# Redesigning a minibinder against a DUF7079 protein

A tryptophan near the end of a helix was the most distinctive residue of the site on this target, a DUF7079 domain-containing protein from Flavobacteriales. Leucines, an isoleucine and several lysines and amides lay along the same stretch, facing a helical minibinder of 88 residues.

Target sequence: MKEEINIKERKPIWIVLSEFYLDTELQEHDFRYIAKIIINSPYSLEKVKEINVFEVFPVLQSNLLSVAGEWAGFNEEWLITEILSSLQNRNKLQELNIKAQFKIHKWMQKDYWEKIEQIYDQIKSGYH

Starting binder: MYNLDKELQKANSVEEVEEVAREFLEEGANGEISDYIRSLSPEKKEEAKASVYSYKEELENGEGDEDEKERQILIVLVEKIIIILEEQ

All structures and changes in binding described here came from computation, not experiment. Each trial was built on and compared with the working design, the best one up to that point. Replacements were always in the binder, and the residues named as their contacts belong to the target.

## Trial 1

The replacements were F to M at position 24, E to I at position 47 and I to V at position 81. F24, in binder helix 2, had rested against the target's L93, Q94 and N97. E47 (helix 4) had touched W107, and I81 (helix 5) had covered A100, Q101 and I104.

Predicted affinity decreased. I47 still met W107, but M24 kept only N97 and V81 only I104. Losing a ring and shortening a branched side chain probably left the target helix less well covered.

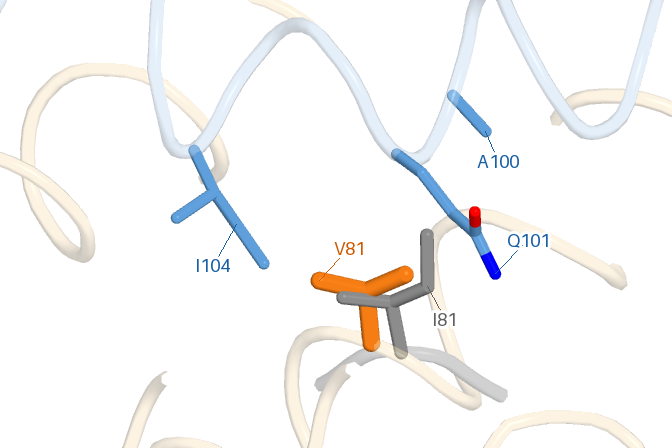
I to V at position 81 beside A100, Q101 and I104, with the old side chain gray, the new one orange and target residues blue. These views use one predicted model apiece and draw its polar contacts as dashes; a bond that most other predictions lack is treated as absent in the text.

## Trial 2

Y to K at position 55 was paired with E to D at position 66. Y55, in helix 4, had lain against the target's K103, while the loop residue E66 had formed a salt bridge with K99.

The pair was predicted to weaken binding sharply, and no reliable complex emerged. A lysine might have repelled K103, and the shorter aspartate might have fallen short of K99.

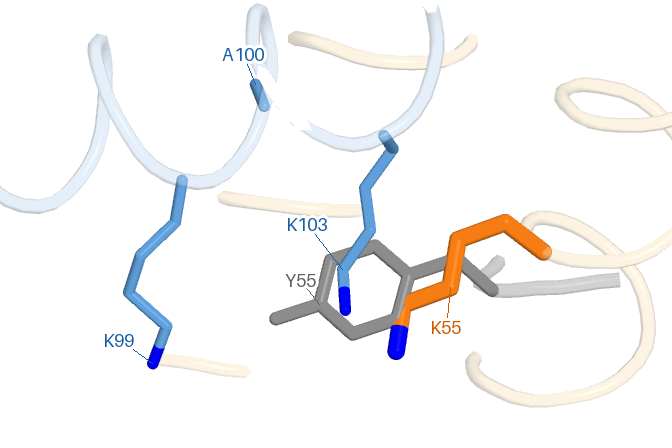
Y to K at position 55, with target K99, A100 and K103.

## Trial 3

This trial combined F to Y at position 24, E to F at position 47 and L to Y at position 74. F24 had touched L93, Q94 and N97, E47 had touched W107, and L74, in helix 5, had leaned on L96.

The variant was predicted to bind far worse. Y24 added a hydrogen bond to N97, F47 stayed on W107, and Y74 spread over L96, K99 and A100. However, the binder shifted, and its N30 lost hydrogen bonds to N97 and Q101. Extra bulk at 74 may have forced the move.

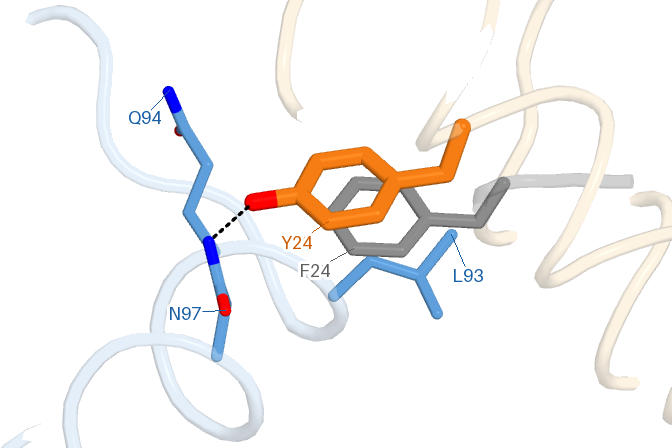
F to Y at position 24, with target L93, Q94 and N97.

## Trial 4

Lysine entered twice, as L to K at position 8 and Y to K at position 36. L8, in helix 1, had only grazed K92 and L93. Y36, in helix 3, had contacted L65, I104, H105 and M108 and hydrogen-bonded to H105.

Predicted affinity fell steeply. K8 found no lasting partner, and K36 reached only S62 and L65. A flexible, charged chain was probably a poor substitute for a ring on this largely nonpolar patch.

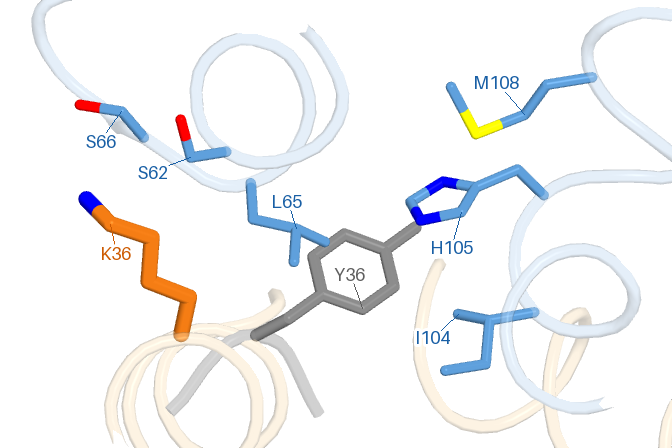
Y to K at position 36, with target S62, L65, S66, I104, H105 and M108.

## Trial 5

Y to W at position 36 came with K to E at position 44 and V to A at position 52. Y36 had occupied the patch around H105. In helix 4, K44 had touched W107, and V52 had touched K103 and I104.

Predicted affinity was essentially unchanged, so the working design stayed. W36 lay against Q61, Q101, I104 and H105, E44 met M108, and A52 retained I104. Another aromatic ring seemed acceptable at 36, although opposing effects could have cancelled.

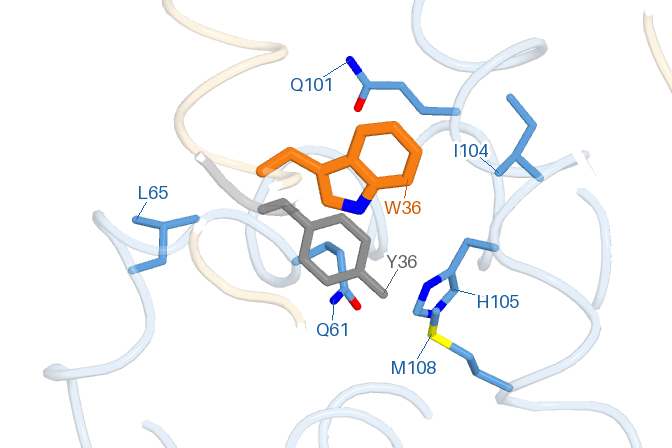
Y to W at position 36, with target Q61, L65, Q101, I104, H105 and M108.

## Trial 6

The replacements were F to M at position 24 and I to Y at position 33. F24 had covered L93, Q94 and N97, and I33, in helix 3, had sat against Q101 and I104.

This design was predicted to bind much worse. M24 barely reached N97. Y33 added Q61 and a hydrogen bond to the Q101 backbone, but the binder's Y36 and V52 both lost I104. The new ring may have displaced its neighbors, compounding thinner packing at 24.

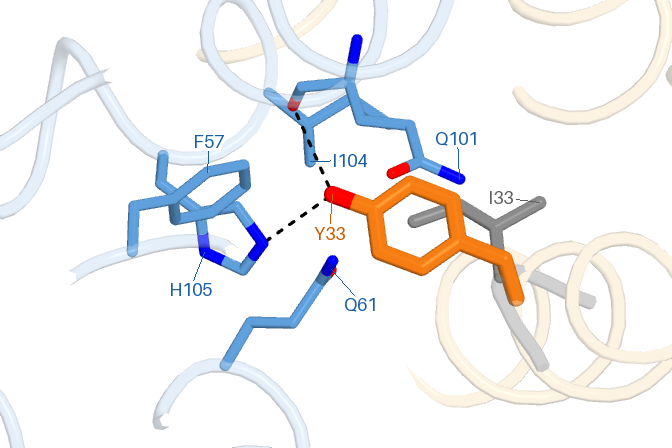
I to Y at position 33, with target F57, Q61, Q101, I104 and H105.

## Trial 7

Here L to F at position 4 joined F to Y at position 24 and Y to W at position 36. L4, in helix 1, had shared the target's L93 with F24, while Y36 had hydrogen-bonded to H105.

The variant was predicted to bind about as well as before and was not kept. F4 touched N91 and L93, Y24 hydrogen-bonded to N97, and W36 preserved a bond to H105. The loss of the binder's N30 hydrogen bonds may have offset the additions.

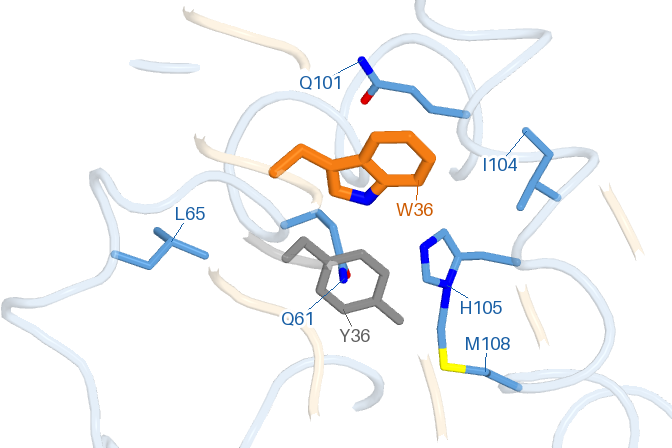
Y to W at position 36, shown among target Q61, L65, Q101, I104, H105 and M108.

## Trial 8

F to A at position 24 was tried with I to L at position 81. F24 had spanned L93, Q94 and N97, and I81 had spanned A100, Q101 and I104.

These replacements were predicted to weaken binding. A24 touched only L93, and L81 let go of Q101. As in trial 1, the same two positions covered less of the target, a likely cause of the decline.

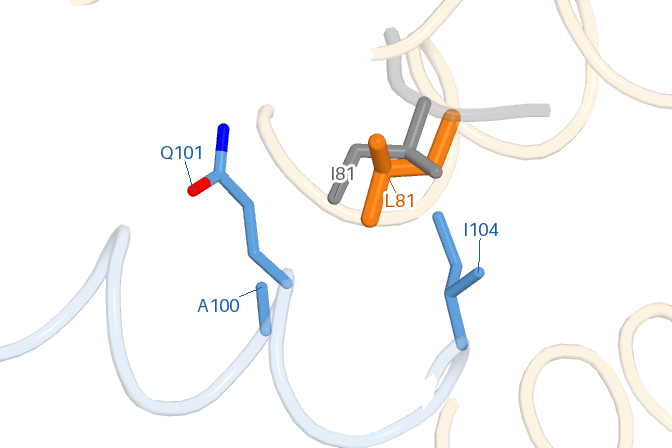
I to L at position 81, with target A100, Q101 and I104.

## Trial 9

The set was F to E at position 24, I to A at position 33 and L to Y at position 74. The old residues had met the target at L93, Q94 and N97, at Q101 and I104, and at L96, respectively.

Predicted affinity decreased greatly, and the binder could not be placed with confidence. A charge beside L93, a gap near I104 or crowding at L96 could each have contributed.

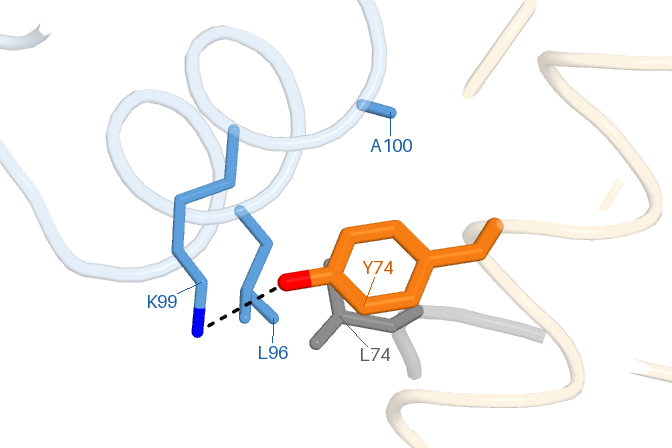
L to Y at position 74, with target L96, K99 and A100.

## Trial 10

This trial made S to A at position 39, I to Q at position 73 and L to W at position 77. S39, in helix 3, had brushed L65. In helix 5, I73 had contacted L93 and L96, and L77 had contacted L96 and N97.

The variant was predicted to bind far worse, with no dependable binding mode. A polar amide and a bulky indole plausibly disrupted the close fit around the target's leucines.

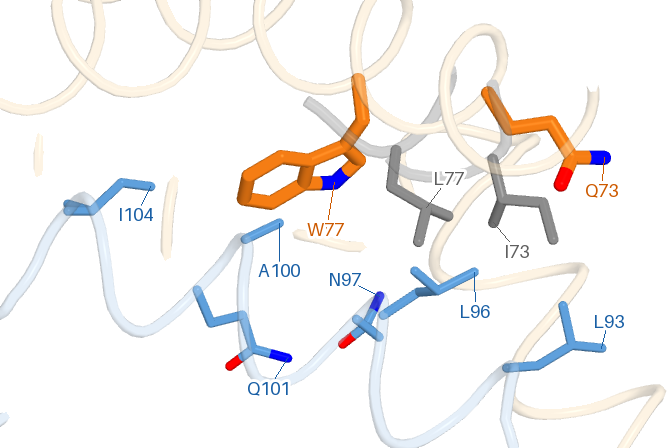
L to W at position 77 and I to Q at position 73, with target L93, L96, N97, A100, Q101 and I104.

## Trial 11

V to I at position 20 accompanied Y to N at position 55 and L to V at position 74. V20, in helix 2, had touched L93, Y55 had touched K103, and L74 had touched L96.

A large decrease in affinity was predicted. I20 only skimmed L93, N55 kept K103 and hydrogen-bonded to K106, and V74 met L96 and A100. Losing the ring at 55 may have mattered, but these contacts did not explain so large a drop.

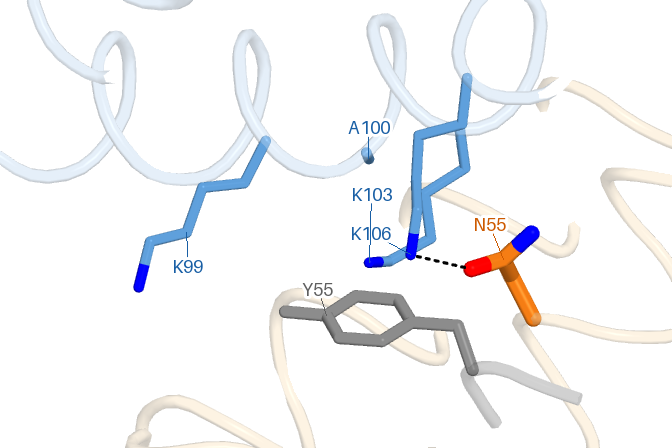
Y to N at position 55, with target K99, A100, K103 and K106.

## Trial 12

The replacements were D to A at position 5, I to F at position 37 and I to L at position 73. D5, in helix 1, had rested on N91. I37, in helix 3, had scarcely reached I104, and I73 had sat against L93 and L96.

Together they were predicted to weaken binding severely, leaving no trustworthy complex to inspect. Leucine branches differently from isoleucine and might have fitted poorly, but the new ring or the lost aspartate could equally have been responsible.

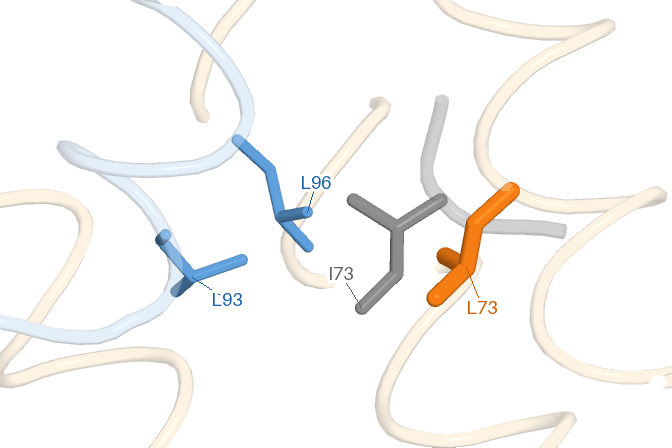
I to L at position 73, with the variant overlaid on the earlier design's pose beside target L93 and L96.

## Trial 13

L to F at position 4 and F to Y at position 24 were combined with K to E at position 44. L4 had touched L93, F24 had touched L93, Q94 and N97, and K44 had touched W107.

Predicted affinity increased, and this became the working design. F4 stayed on L93, Y24 added a hydrogen bond to N97 without giving up its packing, and E44 met M108. The binder's D5 also bonded to the K92 backbone, although N30 lost its hydrogen bonds.

Rings probably suited the area around L93, and an acid may have suited this lysine-rich helix. Yet all three replacements had appeared in trials without a gain, so the credit belonged to the combination.

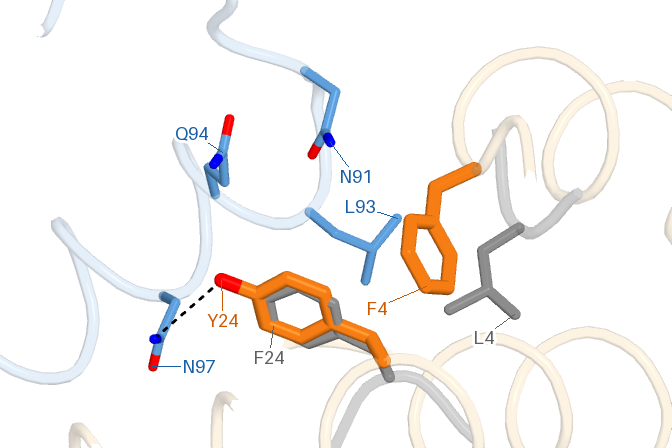
F to Y at position 24 and L to F at position 4, with target N91, L93, Q94 and N97.

## Trial 14

F to L at position 4, a reversion, came with L to R at position 74. F4 had lain on L93 and L74 on L96.

The design was predicted to bind much worse, and its placement was uncertain. Arginine put a positive charge where the target offered L96 and nearby K99, probably a mismatch, though the reversion could also have cost something.

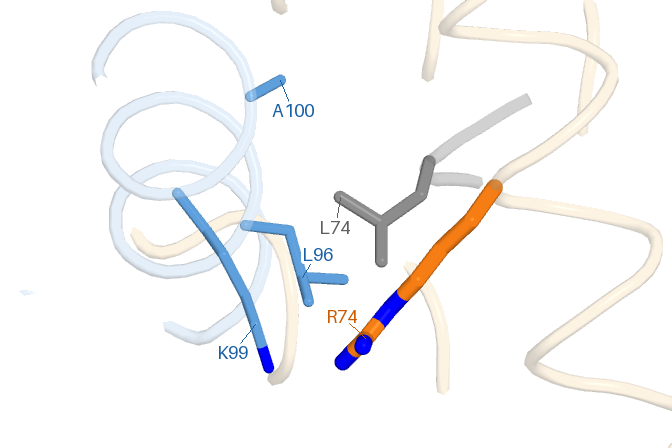
L to R at position 74, with the variant overlaid on the earlier design's pose beside target L96, K99 and A100.

## Trial 15

This trial made V to F at position 20, A to V at position 48 and S to Q at position 51. V20 now barely met L93. In helix 4, A48 had touched I104, and S51 had hydrogen-bonded to the K103 backbone.

Predicted affinity decreased. V48 reached I104 and W107, but F20 made no stable contact and Q51 only brushed K103, K106 and W107. Position 51 apparently gave up its hydrogen bond for little packing, and the binder's Y24 also lost L93.

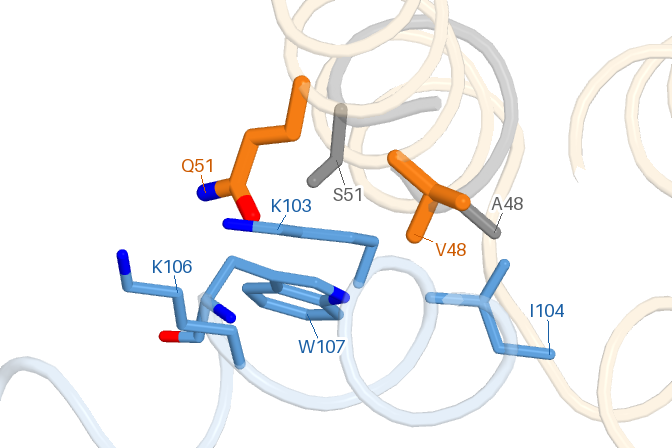
A to V at position 48 and S to Q at position 51, with target K103, I104, K106 and W107.

## Trial 16

D to L at position 5 was paired with I to F at position 33. D5 had touched N91 and hydrogen-bonded to the K92 backbone, while I33 by now only grazed N97 and Q101.

The pair was predicted to weaken binding greatly. The binder moved, leaving L5 loosely near Q94, N97, I98 and Q101, and F33 on I104. Both F4 and Y24 came off the target's L93. Removing a polar anchor, adding bulk at 33, or both, may have driven the shift.

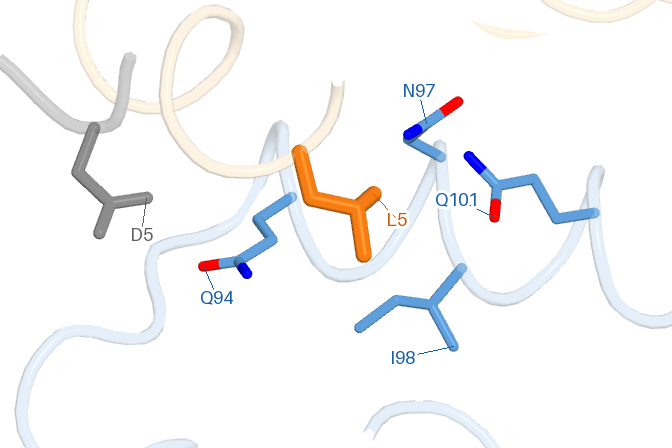
D to L at position 5, with the old binder overlaid on the new pose beside target Q94, N97, I98 and Q101.

## Trial 17

The replacements were E to Q at position 44 and V to A at position 52. E44 had contacted M108, and V52 had contacted K103 and I104.

Predicted affinity hardly moved, and the working design was retained. Q44 touched W107 and M108, while A52 barely met I104. The binder's S51 traded its backbone hydrogen bond for contact with I104. Neither the charge at 44 nor the bulk at 52 appeared essential.

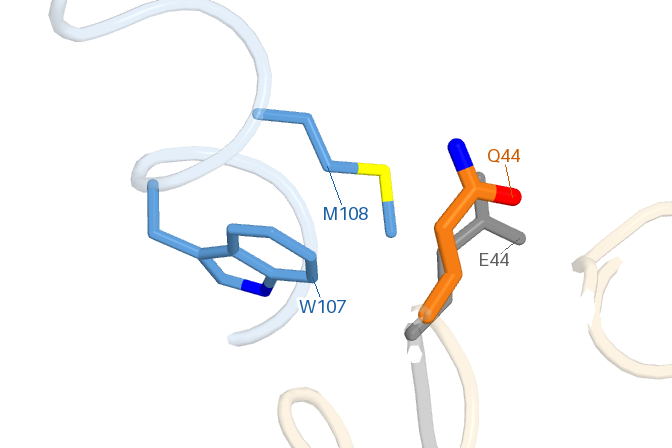
E to Q at position 44, with target W107 and M108.

## Trial 18

S to I at position 51 was tried with V to A at position 52. S51 had hydrogen-bonded to the K103 backbone, and V52 had rested against K103 and I104.

The variant was predicted to bind better and became the working design. I51 packed against I104 and W107, A52 touched I104, and the binder's S39 gained a hydrogen bond to Q61. Isoleucine probably suited this nonpolar surface better than serine or glutamine. A52 had featured in two neutral trials, which pointed toward I51, but the alanine may have made room for it.

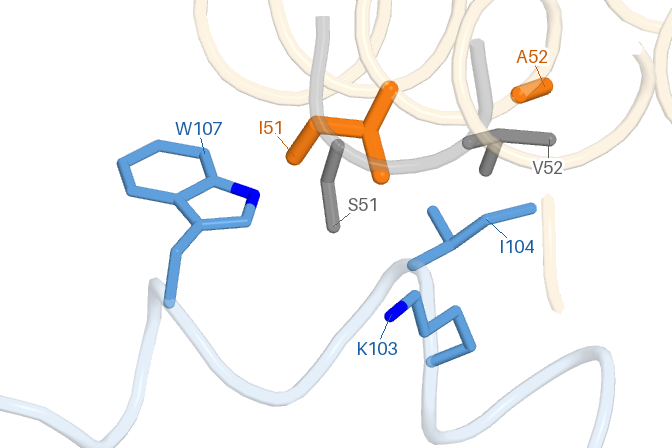
S to I at position 51 and V to A at position 52, with target K103, I104 and W107.

## What the predictions favored

The best design overall came from trial 18 and carried F4, Y24, E44, I51 and A52. It was predicted to bind better than the start, with a confidently modelled interface.

Final binder: MYNFDKELQKANSVEEVEEVAREYLEEGANGEISDYIRSLSPEEKEEAKAIAYSYKEELENGEGDEDEKERQILIVLVEKIIIILEEQ

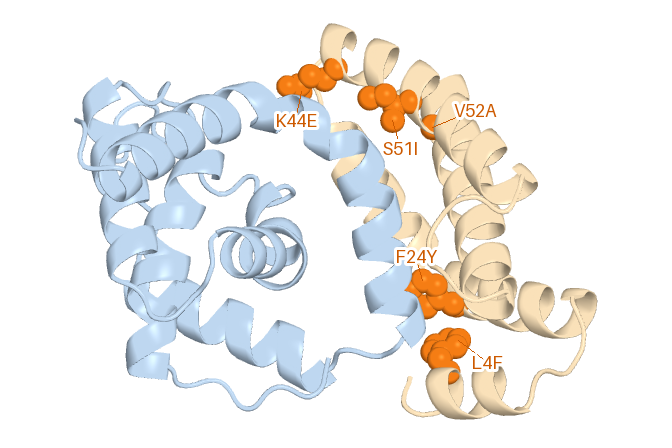
The whole final complex, with the target pale blue, the binder pale orange and side chains that differ from the start as orange spheres.

The predictions favored nonpolar cover along the target helix from L93 to M108. Binder rings at 4 and 24 covered L93, with Y24 also bonding to N97. The binder's aliphatic I73, L74, L77 and I81 followed the target's L93, L96, A100 and I104. Farther along, the favored arrangement was an aromatic residue at 36 against H105, and isoleucine at 51 against I104 and W107, with alanine beside it.

Polar partners completed the modelled interface. The binder's E58, E66 and E70 paired with the target's K103, K99 and K92, while Y55 lay along K103 and D5 bonded to the K92 backbone. Position 44 tolerated glutamate or glutamine.

The predictions disfavored designs that lost the ring at 24, 36 or 55, placed a ring at 33, removed D5, or altered the aliphatic residues of helix 5. Because replacements always came in groups, these warnings applied more firmly to the combinations than to any single residue.